Minibinder variants against ribosomal protein S18-alanine N-acetyltransferase

The binder covered a surface of ribosomal protein S18-alanine N-acetyltransferase, from Alphaproteobacteria, that ran from a helix and its flanking loops across several strands. This surface mixed methionines and aromatic rings with acidic and basic side chains, and the 80-residue minibinder met it mainly with three strands. All structures and effects on binding described here came from computational prediction, not from experiments.

Target sequence: MASRQSPWDVHALGPVDIREGDLTDLSAVMEVMECAFPKTYGEGWNYHQCRSMLSMPSAKLLIATRQDNICGFVISRQAADEEELLMIAVSPNSQGHGIGYLLLEHMLKAARTAQVAFVFLEMRADNPAEKLYAKFGFHQIGLRKAYYTGPDMEKFDAVTYKAVLTI

Starting binder sequence: MNALIRFYLALIPDPDTGKEVYFLYVRIFSKEGYHQFFANAKDVEELEKSFQELLDQQEDEEVKEELRRLFRRQLRALQQ

Predicted complex (target, then binder):
């Protein structure tokens, strides 16, 4: 029998708080954005893009902090009885500690309180976050298969997920 | 159509002047890949120029036509 004490005290990281954010949090959001989305993929937003997104009246921001330091965020757009998850990110140093779960849980709770009926998101089919979304009742409602037969050998599918919220 | 398009057109306050400006955000999943497009425009003329830039980036005519349909619909909604 092998027993090894963890060299990392994950319990010493302290509790994570989730709060509503706004434009005054832009610099903190950008700290997570820049480390969570390497610039080579083009998935992240620059400062001005993020500012414009957060300036939309329908935009909502939730921020995860530990000891007053940002460790994650979710940005969504809420309109009428629908909400779209636009971006969720957790700082690499904080990944694997359930912060994404907490952010999504809080977003969905806030959506229910606001009488949102449907929450949507799009992602690539091979995105590892799929298992997280399934835990919250997101199910696939659309698949756009990409068939590349030319010199480009890269293939990927875009998947639309939906969660139905009932009060 | 073989593409997924999310198209957002909104009026947002300009951080420098406080005046409303157009903000266009588009996400496209297509056989050409994943694309994001962002633009701010002070008026409809500038917005239409930015939208033409987005159209010029697309090679698929079905994607272009759907983008035109979305643009017309959402611009009309903002003018009500």
């Amino acid at each position: 029998m092998a027993s090894r004490q963890s060299p990392w005290d994950v319990h010493a990281l302290g509790p994570v708080d989730i709060r509503e954010g706004d434009l005054t949090d832009l610099s903190a959001v950008m700290e997570v954005m820049e480390c969570a989305f390497p610039k080579t993929y083009g998935e992240g937003w620059n400062y001005h893009q993020c500012r414009s997104m957060l300036s939309m009246p329908s935009a909502k921001l939730l921020i995860a902090t530990r000891q007053d330091n940002i460790c994650g965020f979710v940005i969504s757009r809420q309109a009428a009885d629908e909400e779209e998850l636009l971006m969720i990110a957790v700082s690499p140093n904080s990944q694997g500690h359930g912060i994404g779960y907490l952010l999504l849980e809080h977003m969905l709770k806030a959506a229910r309180t606001a009488q949102v009926a449907f929450v949507f998101l799009e992602m690539r089919a091979d995105n590892p976050a799929e298992k997280l979304y399934a835990k919250f009742g997101f199910h696939q409602i659309g698949l756009r298969k990409a068939y590349y037969t030319g010199p480009d050998m890269e293939k990927f599918d875009a998947v639309t997920y939906k969660a139905v919220l009932t009060i | 159509m073989n593409a997924l398009i999310r198209f957002y057109l909104a009026l947002i306050p300009d951080p420098d002047t406080g005046k409303e400006v157009y903000f266009l955000y588009v996400r496209i999943f297509s056989k050409e890949g994943y694309h994001q497009f962002f633009a701010n425009a002070k008026d409809v003329e500038e917005l239409e120029k930015s939208f033409q830039e987005l159209l010029d980036q697309q090679e698929d005519e079905e994607v272009k036509e759907e983008l035109r349909r979305l643009f017309r619909r959402q611009l009309r909604a903002l003018q009500q």

Each variant was built on the best design so far, called the parent, and compared with it. Substitutions always refer to the binder.

Y34M/K42E ranked about level with the starting design, which remained the parent. Binder Y34, on the third strand, had only grazed target G42 and F156, and methionine found no lasting partner. Loop position 42 had no steady contact as either lysine or glutamate, which may explain why reversing its charge mattered little.

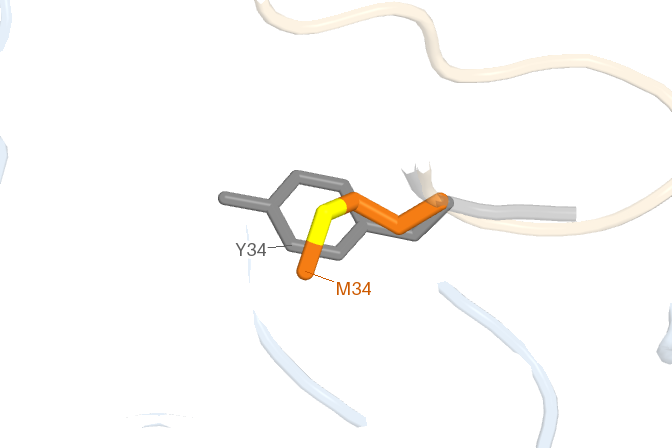
Y34M with the old binder laid onto the new pose, the old side chain in gray and the new in orange; target residues, blue in close-ups, were too distant to draw. Dashes in these pictures mark polar contacts in a single prediction; the description keeps to bonds found in a majority of the models.

Y8E/P15I/F23W/F29L was predicted to diminish binding sharply, and the variant could not be placed reliably on the target. In the parent, Y8 lay against target R77 and L86 and hydrogen-bonded to E84, while P15 met R51. Binder F23 rested on target S52, M53 and M56, and F29 on E122 and A158. A glutamate near E84 could have been repelled and a tryptophan could have crowded the helix, but the individual effects could not be separated.

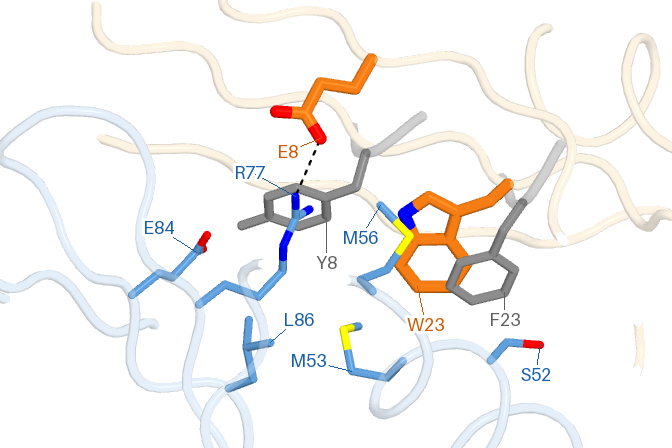
F23W and Y8E with target S52, M53, M56, R77, E84 and L86.

L11Y/F23G/R27K/F38W ranked far worse than the parent. Glycine at 23 gave up the ring's contacts with target S52 and M53 and only brushed M56, and binder N40 lost its hydrogen bond to target S52. Binder W38 kept the phenylalanine's partners, target W45, Q49 and M53. Binder K27 paired with target E122 as well as E84, and Y11 stayed peripheral. Stripping the nonpolar cover from the methionines seemed the likeliest cost.

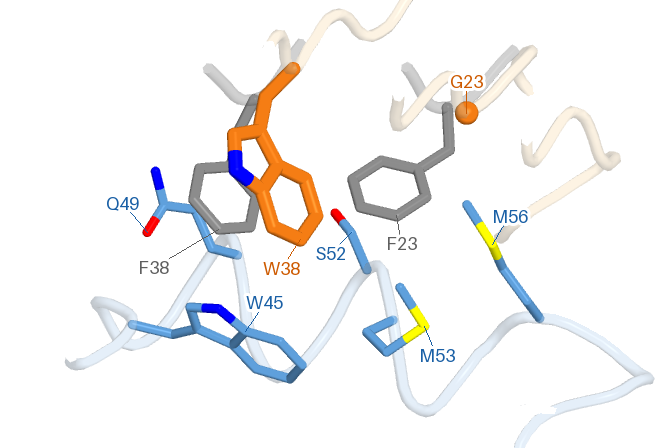
F38W and F23G with target W45, Q49, S52, M53 and M56.

With I12N/F23I, predicted binding fell steeply and no dependable pose emerged. Binder I12 had covered target S52, S55 and M56, right beside the patch under F23. Asparagine is polar and costly to bury, and isoleucine lacks the broad face of an aromatic ring, so both may have weakened the same nonpolar cluster.

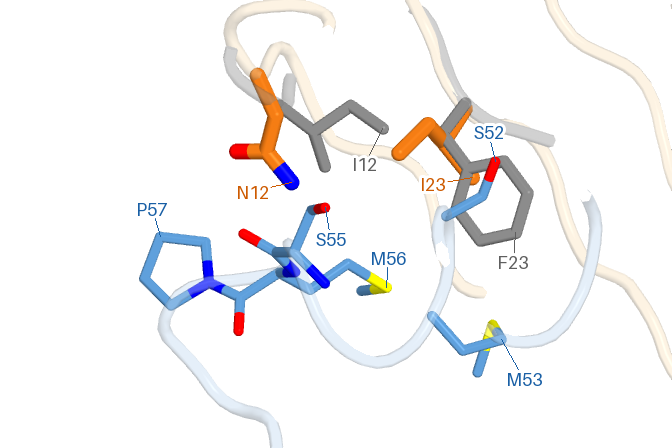
I12N and F23I with target S52, M53, S55, M56 and P57.

N2D/R27K was predicted to boost binding and became the new parent. On the second strand, R27 had formed a salt bridge with target E84, whereas lysine reached both E84 and E122. Loop position 2 only skimmed target R144 before and after, though aspartate offered a complementary charge. Binder R6 lost its bridge to target E84, and Y8 its contact with L86. Better charge matching was a plausible reason for the gain, but neither substitution was tried alone.

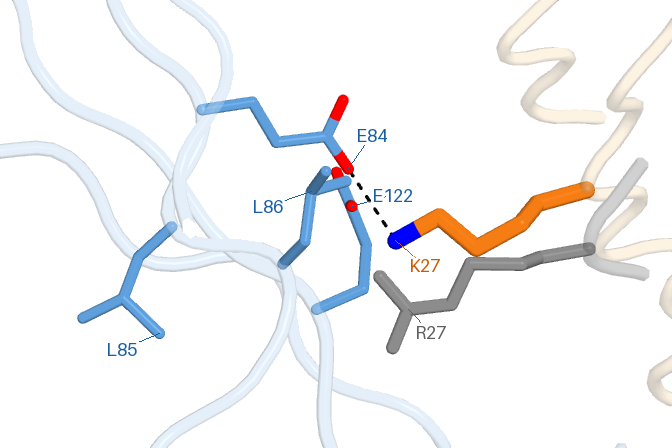
R27K with target E84, L85, L86 and E122.

D2Q/I12W ranked much worse. Glutamine, like aspartate, stayed at the fringe of target R144, but without the negative charge. Tryptophan at 12 kept target S55 and M56 but traded S52 for P57, suggesting that the large ring sat further along the surface and fitted the helix less well than isoleucine.

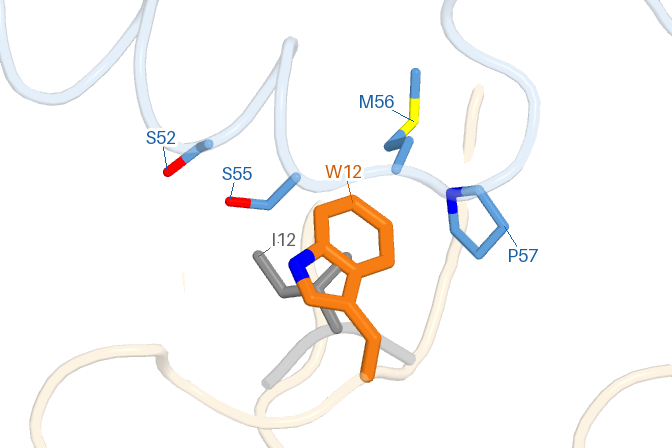
I12W with target S52, S55, M56 and P57.

For L4A/F23M/Y25N/Y34M, the prediction was a large loss of binding, with no trustworthy placement. In the parent, L4 touched target E122, Y34 lay against Y148, and F23 and Y25 both leaned on M53. Replacing both rings over that methionine probably removed much of its cover, although the other substitutions may have contributed.

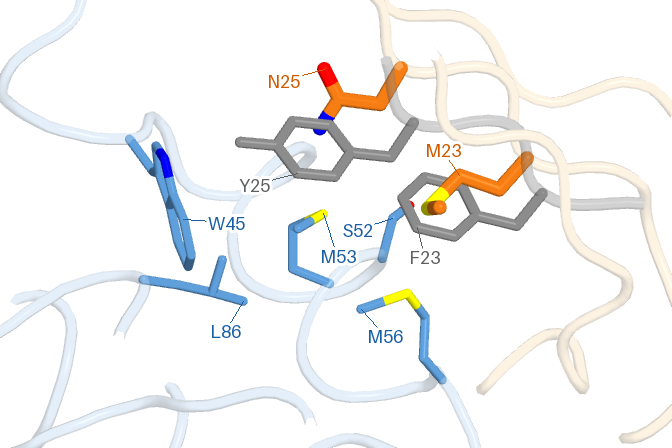
F23M and Y25N with target W45, S52, M53, M56 and L86.

F23Y/K31A also ranked far below the parent. Tyrosine kept the contacts with target S52, M53 and M56, and alanine at loop position 31 settled against target Y147, which lysine had only grazed. Binder R6 regained its bridge to target E84, but F38 lost touch with M53. The added hydroxyl may have been awkward to bury and disturbed the neighbouring ring, though these modest shifts did not fully explain so large a drop.

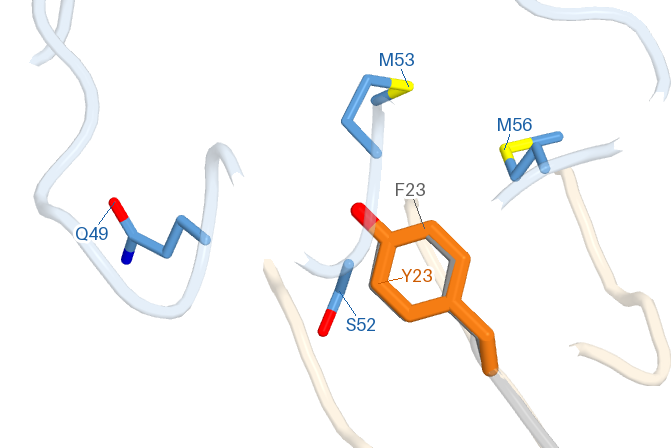
F23Y with target Q49, S52, M53 and M56.

A10V/P13N ranked better and was carried forward. Both positions lay on the first strand. Valine touched target M56 as alanine had, with more nonpolar surface, while position 13 remained only lightly in touch with S55. A salt bridge appeared between binder D16 and target R51. Valine suits strands, and removing proline may have let the following loop adjust, but the credit belonged to the pair.

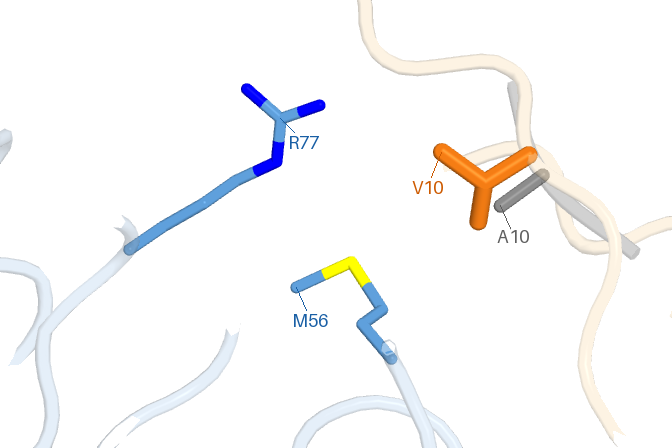
A10V with target M56 and R77.

V10R/F38M was predicted to diminish binding greatly. Arginine still reached target M56 but brought a positive charge close to target R77. Methionine at 38 retained target W45 and Q49 while losing M53, and binder Q36 lost a hydrogen bond to the backbone of target G42. Charge repulsion and thinner packing were both plausible causes.

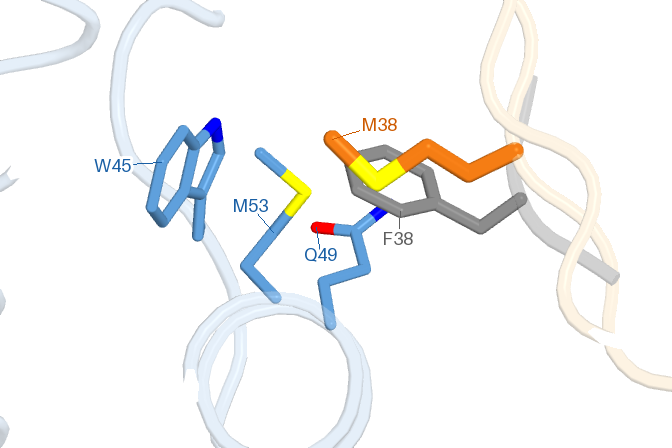
F38M with target W45, Q49 and M53.

L4V/R6L/Y8H/F38I fell far down the ranking and yielded no reliable complex. In this parent, L4 touched target E122 and R144, and R6 lay on F120 and paired with E122. Binder Y8 contacted target R77 and hydrogen-bonded to E84, while F38 covered W45, Q49 and M53. Leucine could not replace the salt bridge, and the other side chains all became smaller, so several anchors were probably weakened together.

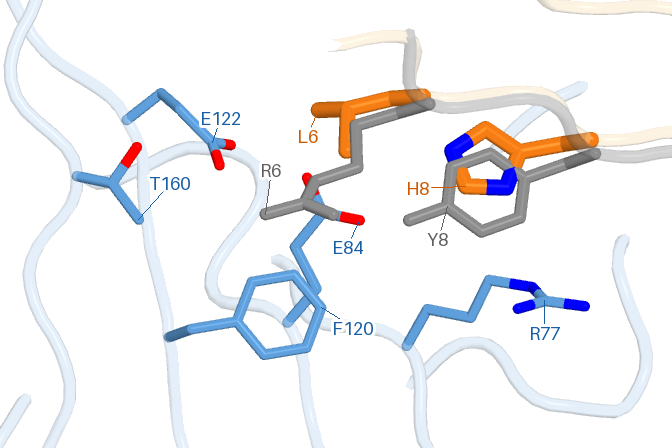
R6L and Y8H, with the variant laid onto the parent's pose, beside target R77, E84, F120, E122 and T160.

R6N/G33A brought a steep fall in predicted binding and left the pose uncertain. Asparagine lacked the length and charge with which R6 had reached target F120 and E122. Binder G33 had made only faint contact with target Y147, but glycine can allow loop shapes that alanine resists, so either substitution could have mattered.

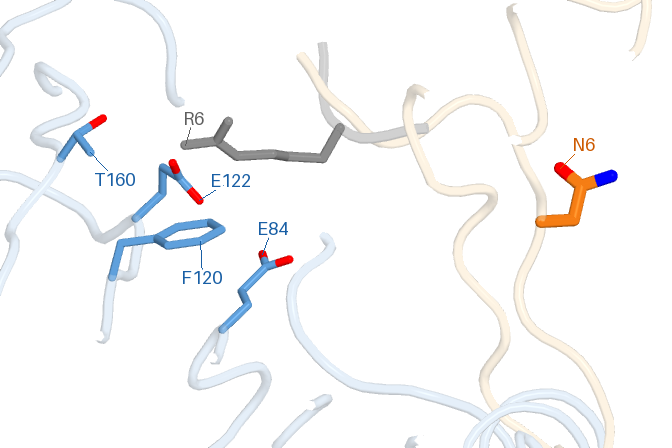
R6N, with the variant laid onto the parent's pose, beside target E84, F120, E122 and T160.

L11K/K31I ranked worse. Position 11 stayed at the margin of target P57, and isoleucine at 31 made fuller contact with target Y147 than lysine had. The contacts did not explain the decline.

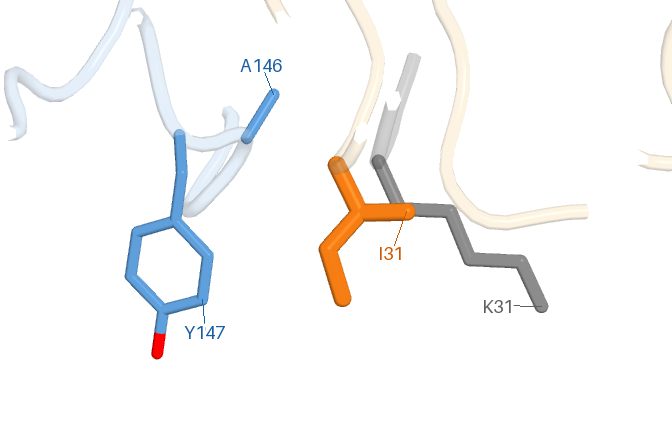
K31I with target A146 and Y147.

F29M/Y34M left predicted binding about unchanged, and the parent was kept. Methionine at 29 held target Y148 and A158 but gave up E122 and Y147. At 34, methionine kept target Y148 and added E43, without the parent's backbone hydrogen bond to Y147. Binder R6 gained a bridge to target E84 as K27 lost its own, and Y8 reached M56. These gains and losses may have cancelled.

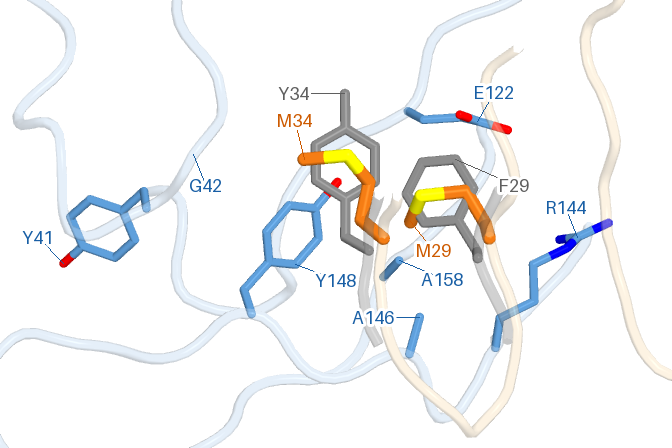
F29M and Y34M with target Y41, G42, E122, R144, A146, Y148 and A158.

R6K/G33V was predicted to diminish binding. Lysine preserved the salt bridge to target E122 and lay against E84 and E122 instead of F120. Valine at 33 gained a backbone hydrogen bond with target Y147. Losing arginine's broad charged group or glycine's flexibility may have outweighed that gain.

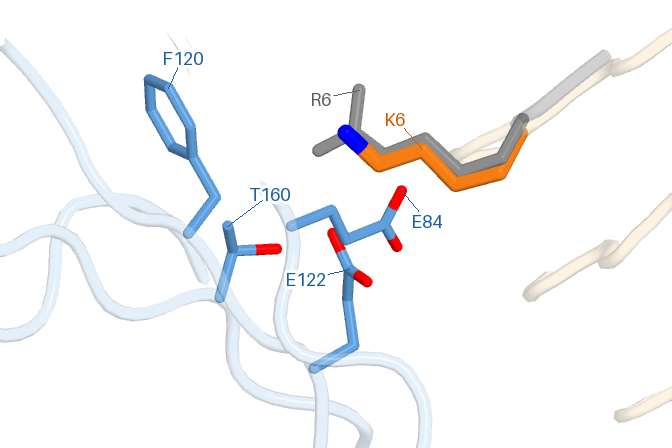
R6K with target E84, F120, E122 and T160.

Y25R/S30P ranked far worse. Arginine still touched target M53, but put a charge where an aromatic ring had met a nonpolar side chain. Proline stayed peripheral, near target R144 and Y147, and may have constrained the binder's loop. Binder Y8 lost contact with target R77, and R6 replaced K27 as the salt-bridge partner of E84.

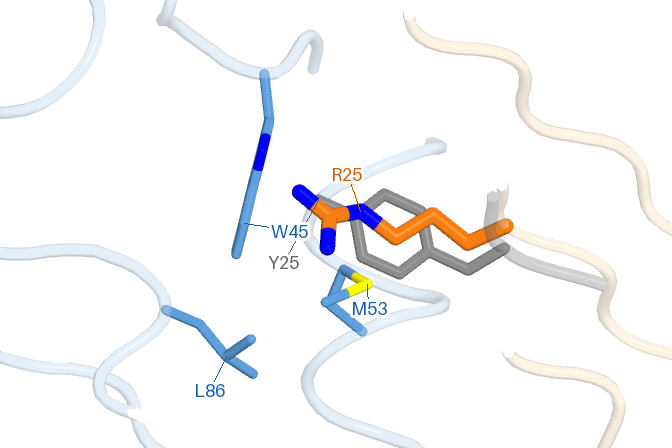
Y25R with target W45, M53 and L86.

V26A/K31R/E32Q/Y34M was predicted to boost binding and replaced the parent. Positions 26 and 32 had no steady target contact before or after, and R31, like lysine, only brushed target Y147. Binder M34 added target E43 while keeping Y148 and the backbone hydrogen bond to Y147. Binder R6 bridged to target E84 and Y8 reached M56, while K27 lost its bridges to E84 and E122. Y34M had appeared in variants that ranked level, so it could not be credited alone. Removing a negative charge and shrinking residue 26 may have helped indirectly.

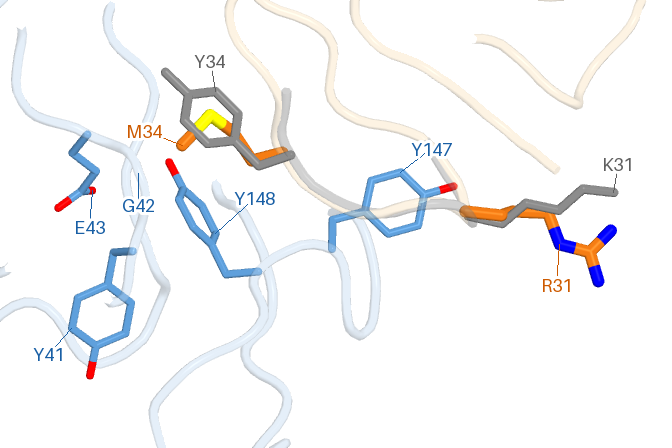
Y34M and K31R with target Y41, G42, E43, Y147 and Y148.

This last variant was the best overall. It carried N2D/A10V/P13N/V26A/R27K/K31R/E32Q/Y34M, ranked far better than the starting design, and had a confidently predicted interface.

Final binder sequence: MDALIRFYLVLINDPDTGKEVYFLYAKIFSRQGMHQFFANAKDVEELEKSFQELLDQQEDEEVKEELRRLFRRQLRALQQ

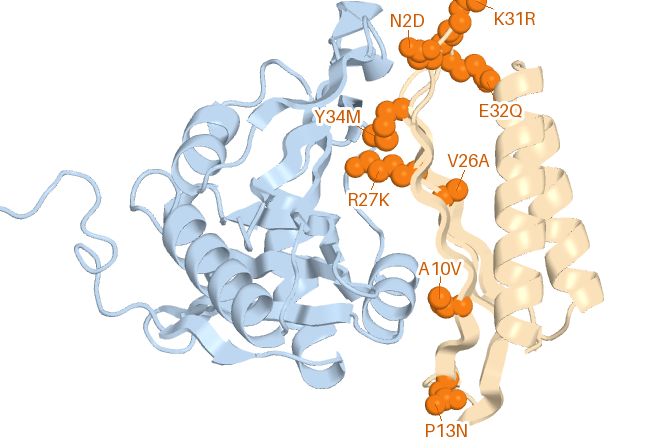
The final complex, with the target in pale blue, the binder in pale orange and side chains that differ from the start as orange spheres.

Taken together, the predictions favored close nonpolar cover of target M53 and M56, supplied by binder V10, I12, F23, Y25 and F38, with F38 also lying against target W45. Around the acidic target residues E84 and E122, they favored arginine at binder position 6 and a hydrogen-bonding tyrosine at 8, flanked by L4. At the edges, binder D16 paired with target R51, and Q36 and N40 hydrogen-bonded to target W45 and S52. Near target Y147 and Y148, phenylalanine or methionine appeared acceptable at binder position 29, and tyrosine or methionine at 34, with the best design keeping a backbone hydrogen bond to Y147.

Because substitutions always came in groups, the warnings were also inferences. Every variant that replaced binder F23 ranked far worse, even with tyrosine, as did every variant that replaced Y8, I12, Y25 or F38. The predictions favored keeping those side chains along with R6 and G33, and avoiding a positive charge near target R77 or polar and oversized groups over the target's methionines.